# Swapping residues in an antibody Fv against an MmcQ-like protein

The starting design is an antibody Fv that sits across a helical stretch of a bacterial MmcQ-like protein. What I describe as a structure or a binding effect is computed, not measured.

Target: MNTQQAKDLCNSFPAAVEALHGPPSNILTYTVGGKHFAWFKTSEPEQWRFSFRATPERFLELTGMPGVKPARFMARYHWVTIVNVRAFPEDYLRELVQWSYERALASLSKTRQRALLAAIQA

Starting design: VH: EVQLVESGGGLVQPGGSLRLSCAASGFTISDYAMHWVRQAPGKGLEWVASIDLNYGSTYYADSVKGRFTISADTSKNTAYLQMNSLRAEDTAVYYCARNLGKYNPLFYFYYWGQGTLVTVSS VL: DIQMTQSPSSLSASVGDRVTITCRASQSSYGSLAWYQQKPGKAPKLLIYSDSLLISGVPSRFSGSRSGTDFTLTISSLQPEDFATYYCQQSSSYPKYYVTFGQGTKVEIK

Structure prediction before any mutation:
Amino acid sequence: MNTQQAKDLCNSFPAAVEALHGPPSNILTYTVGGKHFAWFKTSEPEQWRFSFRATPERFLELTGMPGVKPARFMARYHWVTIVNVRAFPEDYLRELVQWSYERALASLSKTRQRALLAAIQA
Amino acid sequence: EVQLVESGGGLVQPGGSLRLSCAASGFTISDYAMHWVRQAPGKGLEWVASIDLNYGSTYYADSVKGRFTISADTSKNTAYLQMNSLRAEDTAVYYCARNLGKYNPLFYFYYWGQGTLVTVSS
Amino acid sequence: DIQMTQSPSSLSASVGDRVTITCRASQSSYGSLAWYQQKPGKAPKLLIYSDSLLISGVPSRFSGSRSGTDFTLTISSLQPEDFATYYCQQSSSYPKYYVTFGQGTKVEIK
Repeated sequence: MNTQQAKDLCNSFPAAVEALHGPPSNILTYTVGGKHFAWFKTSEPEQWRFSFRATPERFLELTGMPGVKPARFMARYHWVTIVNVRAFPEDYLRELVQWSYERALASLSKTRQRALLAAIQA
Repeated sequence: EVQLVESGGGLVQPGGSLRLSCAASGFTISDYAMHWVRQAPGKGLEWVASIDLNYGSTYYADSVKGRFTISADTSKNTAYLQMNSLRAEDTAVYYCARNLGKYNPLFYFYYWGQGTLVTVSS
Repeated sequence: DIQMTQSPSSLSASVGDRVTITCRASQSSYGSLAWYQQKPGKAPKLLIYSDSLLISGVPSRFSGSRSGTDFTLTISSLQPEDFATYYCQQSSSYPKYYVTFGQGTKVEIK
């Protein structure tokens, strides 16, 4: 998939919020209930590198793949960065991003999860 | 309200063919993955096939690959399972299901029909 | 492909009991796990997805968890309507799509 398709994927999840942050971070973030599940770098030299959270087991496997790196400053939390989304297997990227979204949703209180569940069912 | 109604089941001899239909209402099937899951009498659940109508991708269990074809007609809001070269072990209740969310590949079978019985017997 | 071994295959329990059902993956799972409830003559009902997320309207006495290759469904206080067969289900898209169910656990009244 291309960068726009990856943005569309992130925006497709129920209650997902896209936010653009200028300097110094220069990132386009995706949150659910205030919890981050993905982001893009928006400035050179790393423009449109795509980051999301993985399990510890997947983190080890993913960071061994070509074009996948530990995310800067977030590696201890098992975030990975895909250097070029166009070069990554499309169906696997969808699975990984959906998993990251679901982990962010699962980190919310049960009350907040219930509030968001109707949006998921719609 | 979301509903899925299977039809086309019946008695068929080994080597025969049947086409199952899954008529959907309350949502547009082109927005979702649609699935077939079967259950032999007194047995557990077995995934059969899936179609992602957003991307036109189809997926099959190894036990049915080459014999079964999943398809859809979006103008009729209906999914289909063409079953050829039927065997006694294909005897089951066939359920159609819709995925929980619009994006694959994490398959969660959220809405289910009530099933249609296929009996393969000589 | 990942095989899901569900245990026990059946159990007898009383109303109010804590019930635990386990699915074990044959190797590290890269997909998510779902839990389904099925009553005789009915279609399955999705209870839990992504290891631990409850579907809207599912009672809070149901919970799911994961530890490595072990996945657990817990019913904290069994109710009369919970007597059913339970299935776990995993899916994965890499290196190819596949979906597998556990063989089921029948929960019966004691």

Binder residues are labelled HC (heavy chain) or LC (light chain) and numbered sequentially along each chain. Unlabelled residues belong to the target.

In CDR-H3, HC P105 and HC L106 lie along R94, E95, Q98 and W99, while HC Y108 hydrogen-bonds to E102. In CDR-L2, LC S50 bonds to E102 and R103, LC D51 forms a salt bridge with R103, and LC L53 covers E102, L105 and A106. LC S93 in CDR-L3 holds D91 and E95, and LC Y30 in CDR-L1 reaches R58 and E61. This design is the current lead going in.

## Trial 1: HC Y110->P and LC D51->N

With HC Y110->P and LC D51->N, the binder is predicted to bind far less readily. No reliable pose emerges. HC Y110 only grazes Q121, but proline could distort CDR-H3, and asparagine removes the charge that pairs with R103. Either could be responsible.

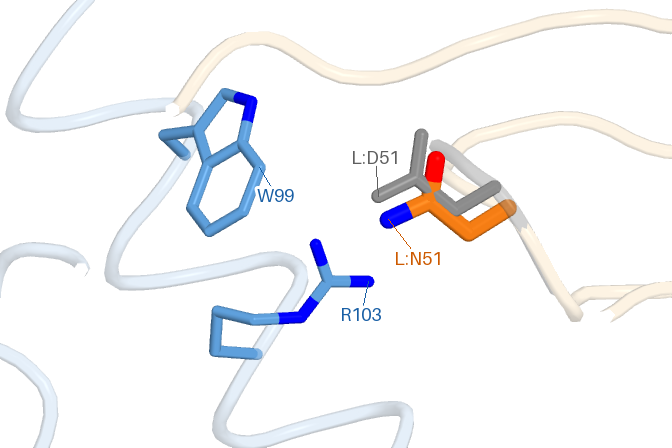
LC D51->N overlaid on the lead's pose near W99 and R103, with the old side chain gray, the new one orange and target residues blue. Only one of the repeated predictions is pictured each time, with dashes for its possible hydrogen bonds; the text counts only contacts that most of the models share.

## Trial 2: HC L106->T and LC L53->H

Here's what HC L106->T and LC L53->H do: they sharply lower predicted affinity. The placement becomes uncertain. Both leucines cover helix surface, HC L106 around W99 and LC L53 around L105 and A106, and more polar replacements probably do that poorly.

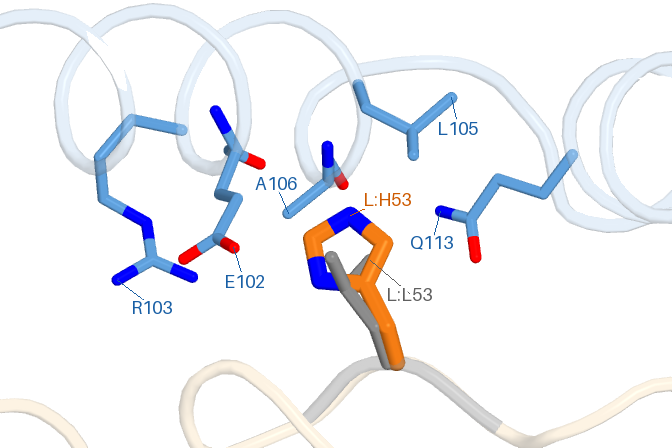
LC L53->H overlaid on the lead's pose beside E102, L105 and A106.

## Trial 3: HC L106->I

HC L106->I likely makes a tighter binder than the current lead, according to the model. Isoleucine stays against E95 and Q98, leaves W99 and adds a backbone hydrogen bond to Q98. HC N104 also meets Q98 and LC S56 bonds to Q121, although the LC D51 salt bridge drops out. Branching nearer the backbone may seat the loop better. The swap is carried forward.

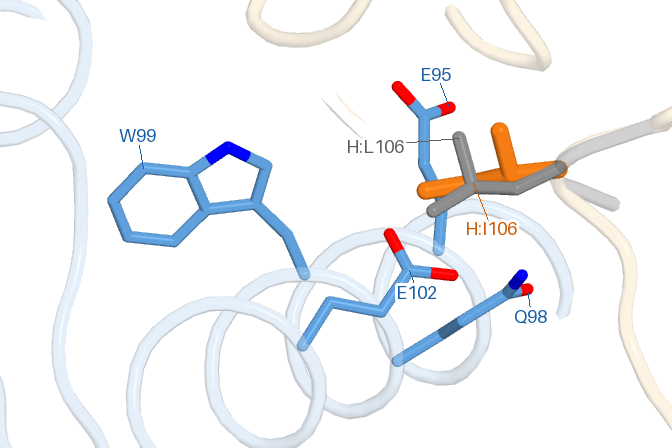
HC L106->I among E95, Q98, W99 and E102.

## Trial 4: HC I106->P and LC S93->Y

Relative to the current lead, HC I106->P with LC S93->Y seems to strongly disfavor the modelled complex. Its pose is unresolved. Proline has no backbone NH and may disturb the bond to Q98, while tyrosine crowds the spot where serine bonds to D91 and E95.

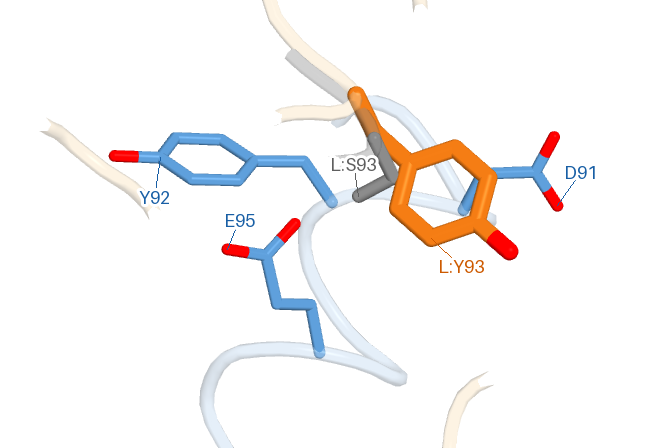
LC S93->Y beside D91, Y92 and E95.

## Trial 5: LC Y49->H and LC S93->I

Next come LC Y49->H and LC S93->I: predicted binding worsens greatly. The model cannot settle on an arrangement. LC Y49, a framework residue, rests on L117 in the current lead, and histidine offers less hydrophobic surface. Isoleucine lacks the hydroxyl of LC S93. Their effects can't be separated here.

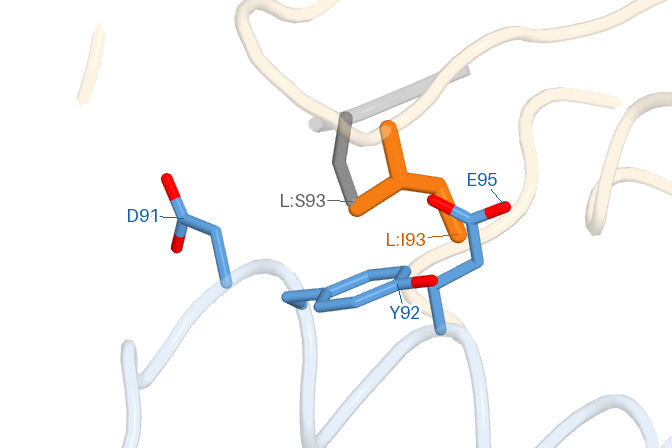
LC S93->I overlaid on the lead's pose near D91, Y92 and E95.

## Trial 6: LC D51->N

Predicted affinity following LC D51->N alone falls steeply against the current lead. This near-identical but neutral side chain is enough to lose a dependable pose. LC D51 only brushes R103 in this lead, so direct contacts don't explain the size of the drop. Longer-range attraction to the arginine may matter.

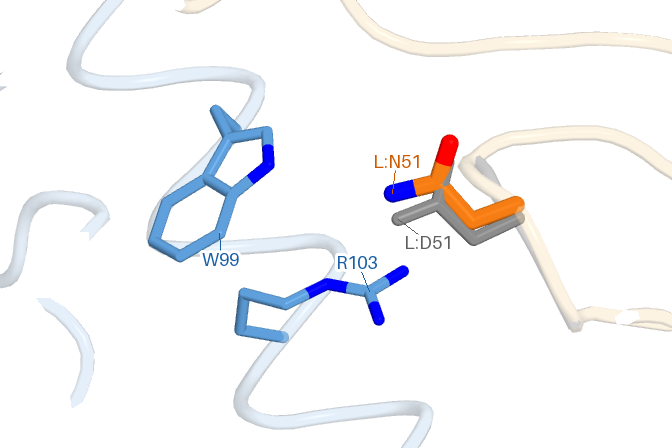
LC D51->N overlaid on the lead's pose near W99 and R103.

## Trial 7: HC Y55->I and LC L53->K

Given HC Y55->I and LC L53->K, the binder is expected to bind much less readily. No trustworthy complex appears. CDR-H2 loses the ring lying against R94, and CDR-L2 puts a charge beside hydrophobic L105 and A106. Both look unfavorable, but neither is isolated.

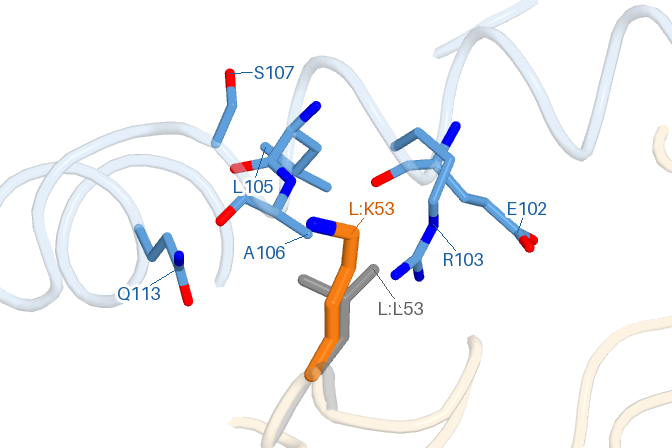
LC L53->K overlaid on the lead's pose near E102, R103, L105 and A106.

## Trial 8: LC S50->K and LC S92->L

What do LC S50->K and LC S92->L do? They cut predicted affinity heavily. The docking is left in doubt. LC S92 hardly meets E95, whereas LC S50 bonds to both E102 and R103. I suspect lysine is too long there and repels the arginine, though the leucine could contribute.

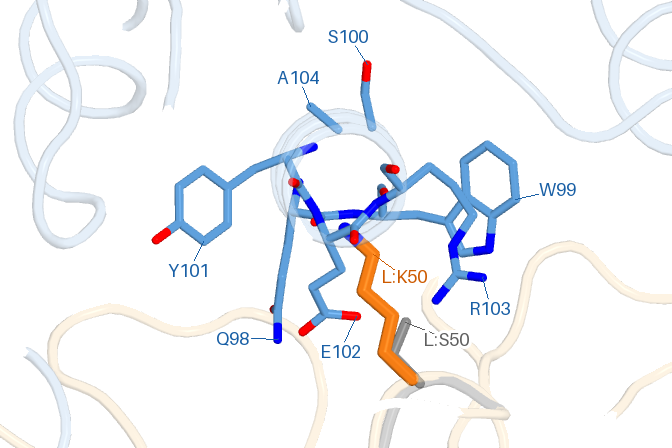
LC S50->K overlaid on the lead's pose against the stretch from Q98 to A104.

## Trial 9: HC I106->P and HC Y108->L

HC I106->P with HC Y108->L likely makes a far looser binder, going by the prediction. No convincing pose remains. Proline again threatens the backbone bond to Q98, and leucine cannot replace tyrosine's hydrogen bond to E102. Neighboring CDR-H3 anchors are altered together, so blame is uncertain.

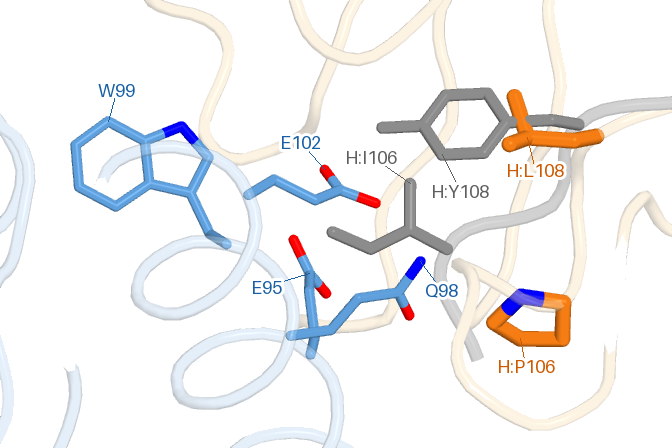
HC I106->P and HC Y108->L overlaid on the lead's pose near E95, Q98, W99 and E102.

## Trial 10: HC L100->K and LC S28->R

Compared with the current lead, HC L100->K plus LC S28->R seems to work strongly against the computed complex. The binder finds no clear position. The original residues merely skim Q121 and E57, respectively, so lost contacts don't account for this.

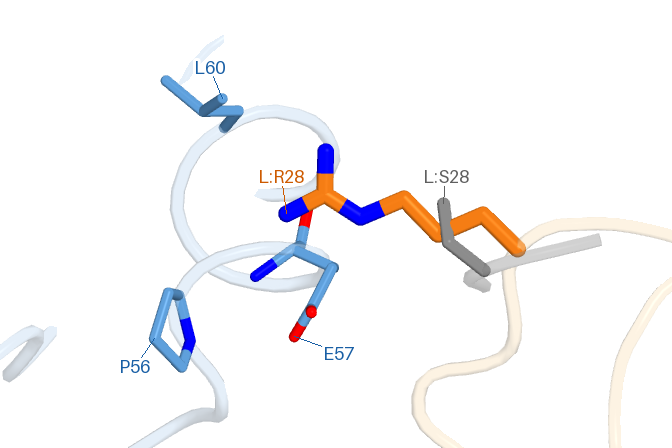
LC S28->R overlaid on the lead's pose near P56, E57 and L60.

## Trial 11: HC N104->L and LC S93->F

For HC N104->L and LC S93->F, modelled binding worsens. Leucine keeps the Q98 contact and adds F13. Phenylalanine lies against D91 and E95 and retains the backbone bond to E95, but serine's other hydrogen bonds to them disappear. The added hydrophobic surface apparently doesn't compensate.

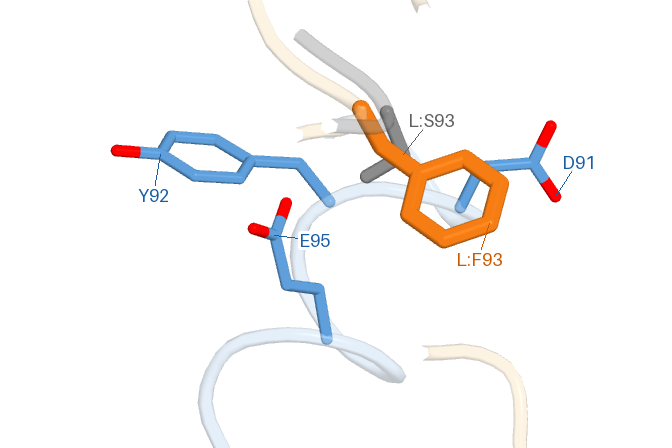
LC S93->F next to D91, Y92 and E95.

## Trial 12: LC S93->F

Computed affinity after LC S93->F alone decreases relative to the current lead. The same hydrogen bonds go, along with the bond from LC S56 to Q121. Since tyrosine and isoleucine also appear in losing pairs, this acidic spot probably prefers a small hydrogen-bond donor.

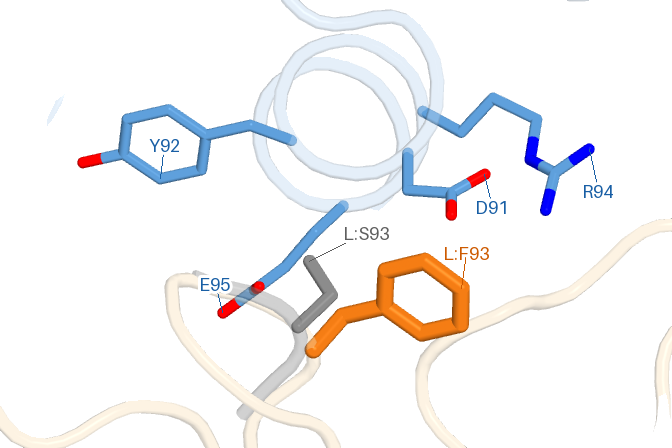
LC S93->F with D91, Y92, R94 and E95.

## Trial 13: HC P105->A and LC Y30->A

Carrying HC P105->A and LC Y30->A, the binder is predicted to bind far more readily. HC A105 stays against R94 and E95 and gains a backbone hydrogen bond to Q98, plausibly through the NH that proline lacked. LC Y30 only grazes R58 in the current lead, and alanine does likewise.

Elsewhere, HC Y103 reaches F13 and P14, HC Y32 meets A122, and HC N104 leaves Q98. The new bond is a tempting explanation, but neither swap is tested alone. Both are carried forward.

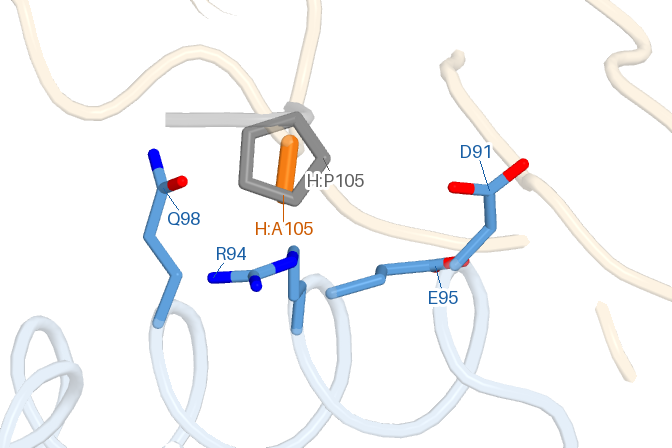
HC P105->A beside D91, R94, E95 and Q98.

## Trial 14: HC Y108->V

Here's the effect of HC Y108->V: predicted affinity drops sharply. No credible pose survives. Tyrosine both leans on E102 and hydrogen-bonds to it, while valine is short and nonpolar. Together with the leucine pair in trial 9, this suggests the position needs reach and a polar tip.

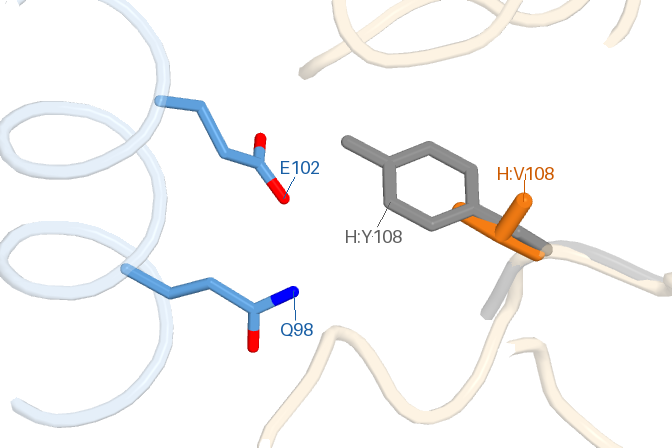
HC Y108->V overlaid on the lead's pose near Q98 and E102.

## Trial 15: LC S28->K and LC D51->S

LC S28->K with LC D51->S is predicted to make a much looser binder than the current lead. Lysine stays against E57 but loses serine's bond to E61. LC S51 has no lasting target contact, giving up the R103 salt bridge that this lead had regained.

LC R66 gains a salt bridge to E57, but the LC S50 backbone bond to R103 goes, as do HC contacts with Q121 and A122. The result fits a need for an acid near R103, without isolating it.

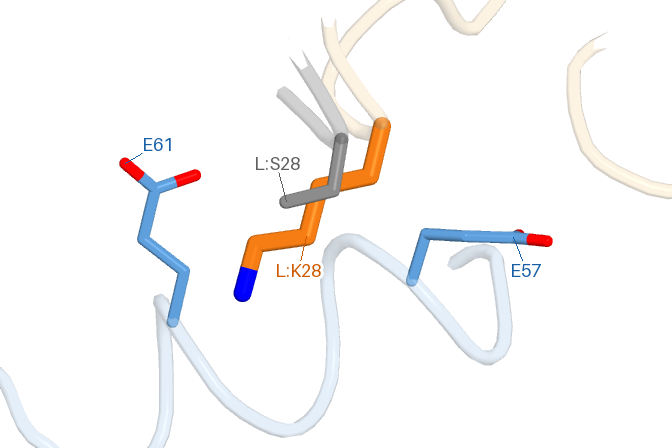
LC S28->K beside E57 and E61.

## Trial 16: HC Y32->H and LC D51->E

Against the current lead, HC Y32->H with LC D51->E seems to favor complex formation in the model. Glutamate keeps the R103 salt bridge and, being longer, also touches and hydrogen-bonds to W99. In CDR-H1, histidine trades tyrosine's simple contact with A122 for a bond to its backbone.

HC R98 now bonds to the backbone of Q121 and A122, and LC R66 meets T55. Either swap could supply the gain, and both are carried forward.

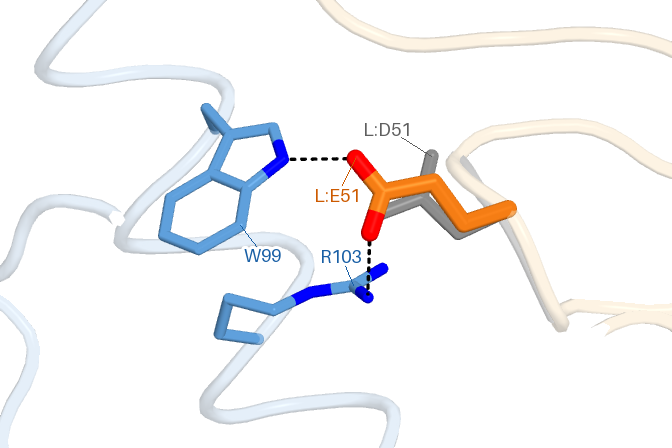
LC D51->E beside W99 and R103.

## Trial 17: HC G101->Y

As for HC G101->Y, predicted binding worsens. Glycine barely reaches I120, Q121 and A122, whereas tyrosine presses against Q98, E102 and I120 and bonds to E102. LC Y49 also meets L117. However, HC R98 loses its bonds to the target's tail, and HC L100 leaves Q121. The ring may displace more than it adds.

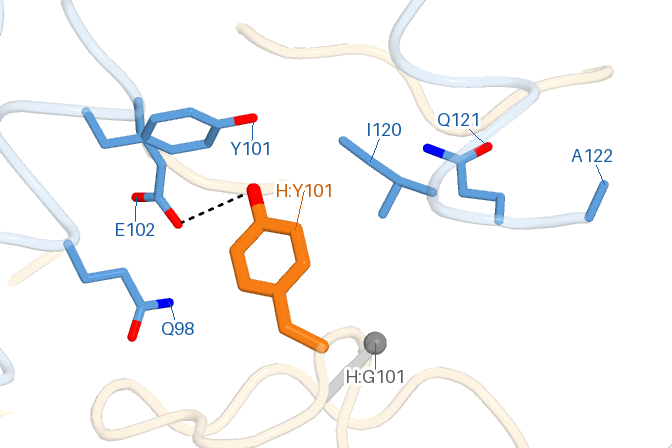
HC G101->Y among target residues Q98, E102, I120, Q121 and A122.

## The final design and what the target wants

The best design overall comes from trial 16, with HC Y32->H, HC P105->A, HC L106->I, LC Y30->A and LC D51->E. Its modelled interface is confident, and it is predicted to bind far better than the start.

Final design: VH: EVQLVESGGGLVQPGGSLRLSCAASGFTISDHAMHWVRQAPGKGLEWVASIDLNYGSTYYADSVKGRFTISADTSKNTAYLQMNSLRAEDTAVYYCARNLGKYNAIFYFYYWGQGTLVTVSS VL: DIQMTQSPSSLSASVGDRVTITCRASQSSAGSLAWYQQKPGKAPKLLIYSESLLISGVPSRFSGSRSGTDFTLTISSLQPEDFATYYCQQSSSYPKYYVTFGQGTKVEIK

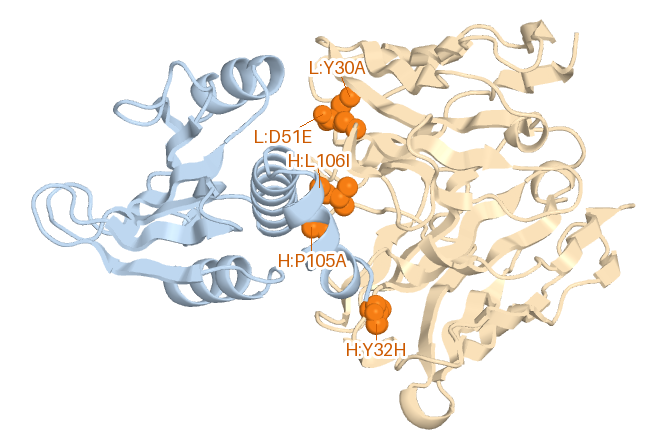
The whole final complex, with the target pale blue, the binder pale orange and changed side chains as orange spheres.

The predictions favor a close fit along the helical stretch from D91 to A106. HC A105 and HC I106 provide compact nonpolar side chains with backbones able to bond to Q98. The acidic residues prefer hydroxyls: HC Y108 and LC S50 for E102, and LC S93 for D91 and E95. R103 favors an acid at LC 51, with glutamate also reaching W99.

Around that core, the better-predicted designs keep LC L53 over L105 and A106, HC Y55 against R94, and HC Y103 against F13 and P14. HC H32 and HC R98 hold the backbone of the target's tail, with glycine at HC 101 apparently leaving room.

The clearest things the predictions disfavor are neutralizing LC 51, putting a short aliphatic residue at HC 108, and adding bulk at LC 93 or HC 101. Introduced prolines, lysines and arginines also fare badly, but only ever in pairs, so that warning is less certain.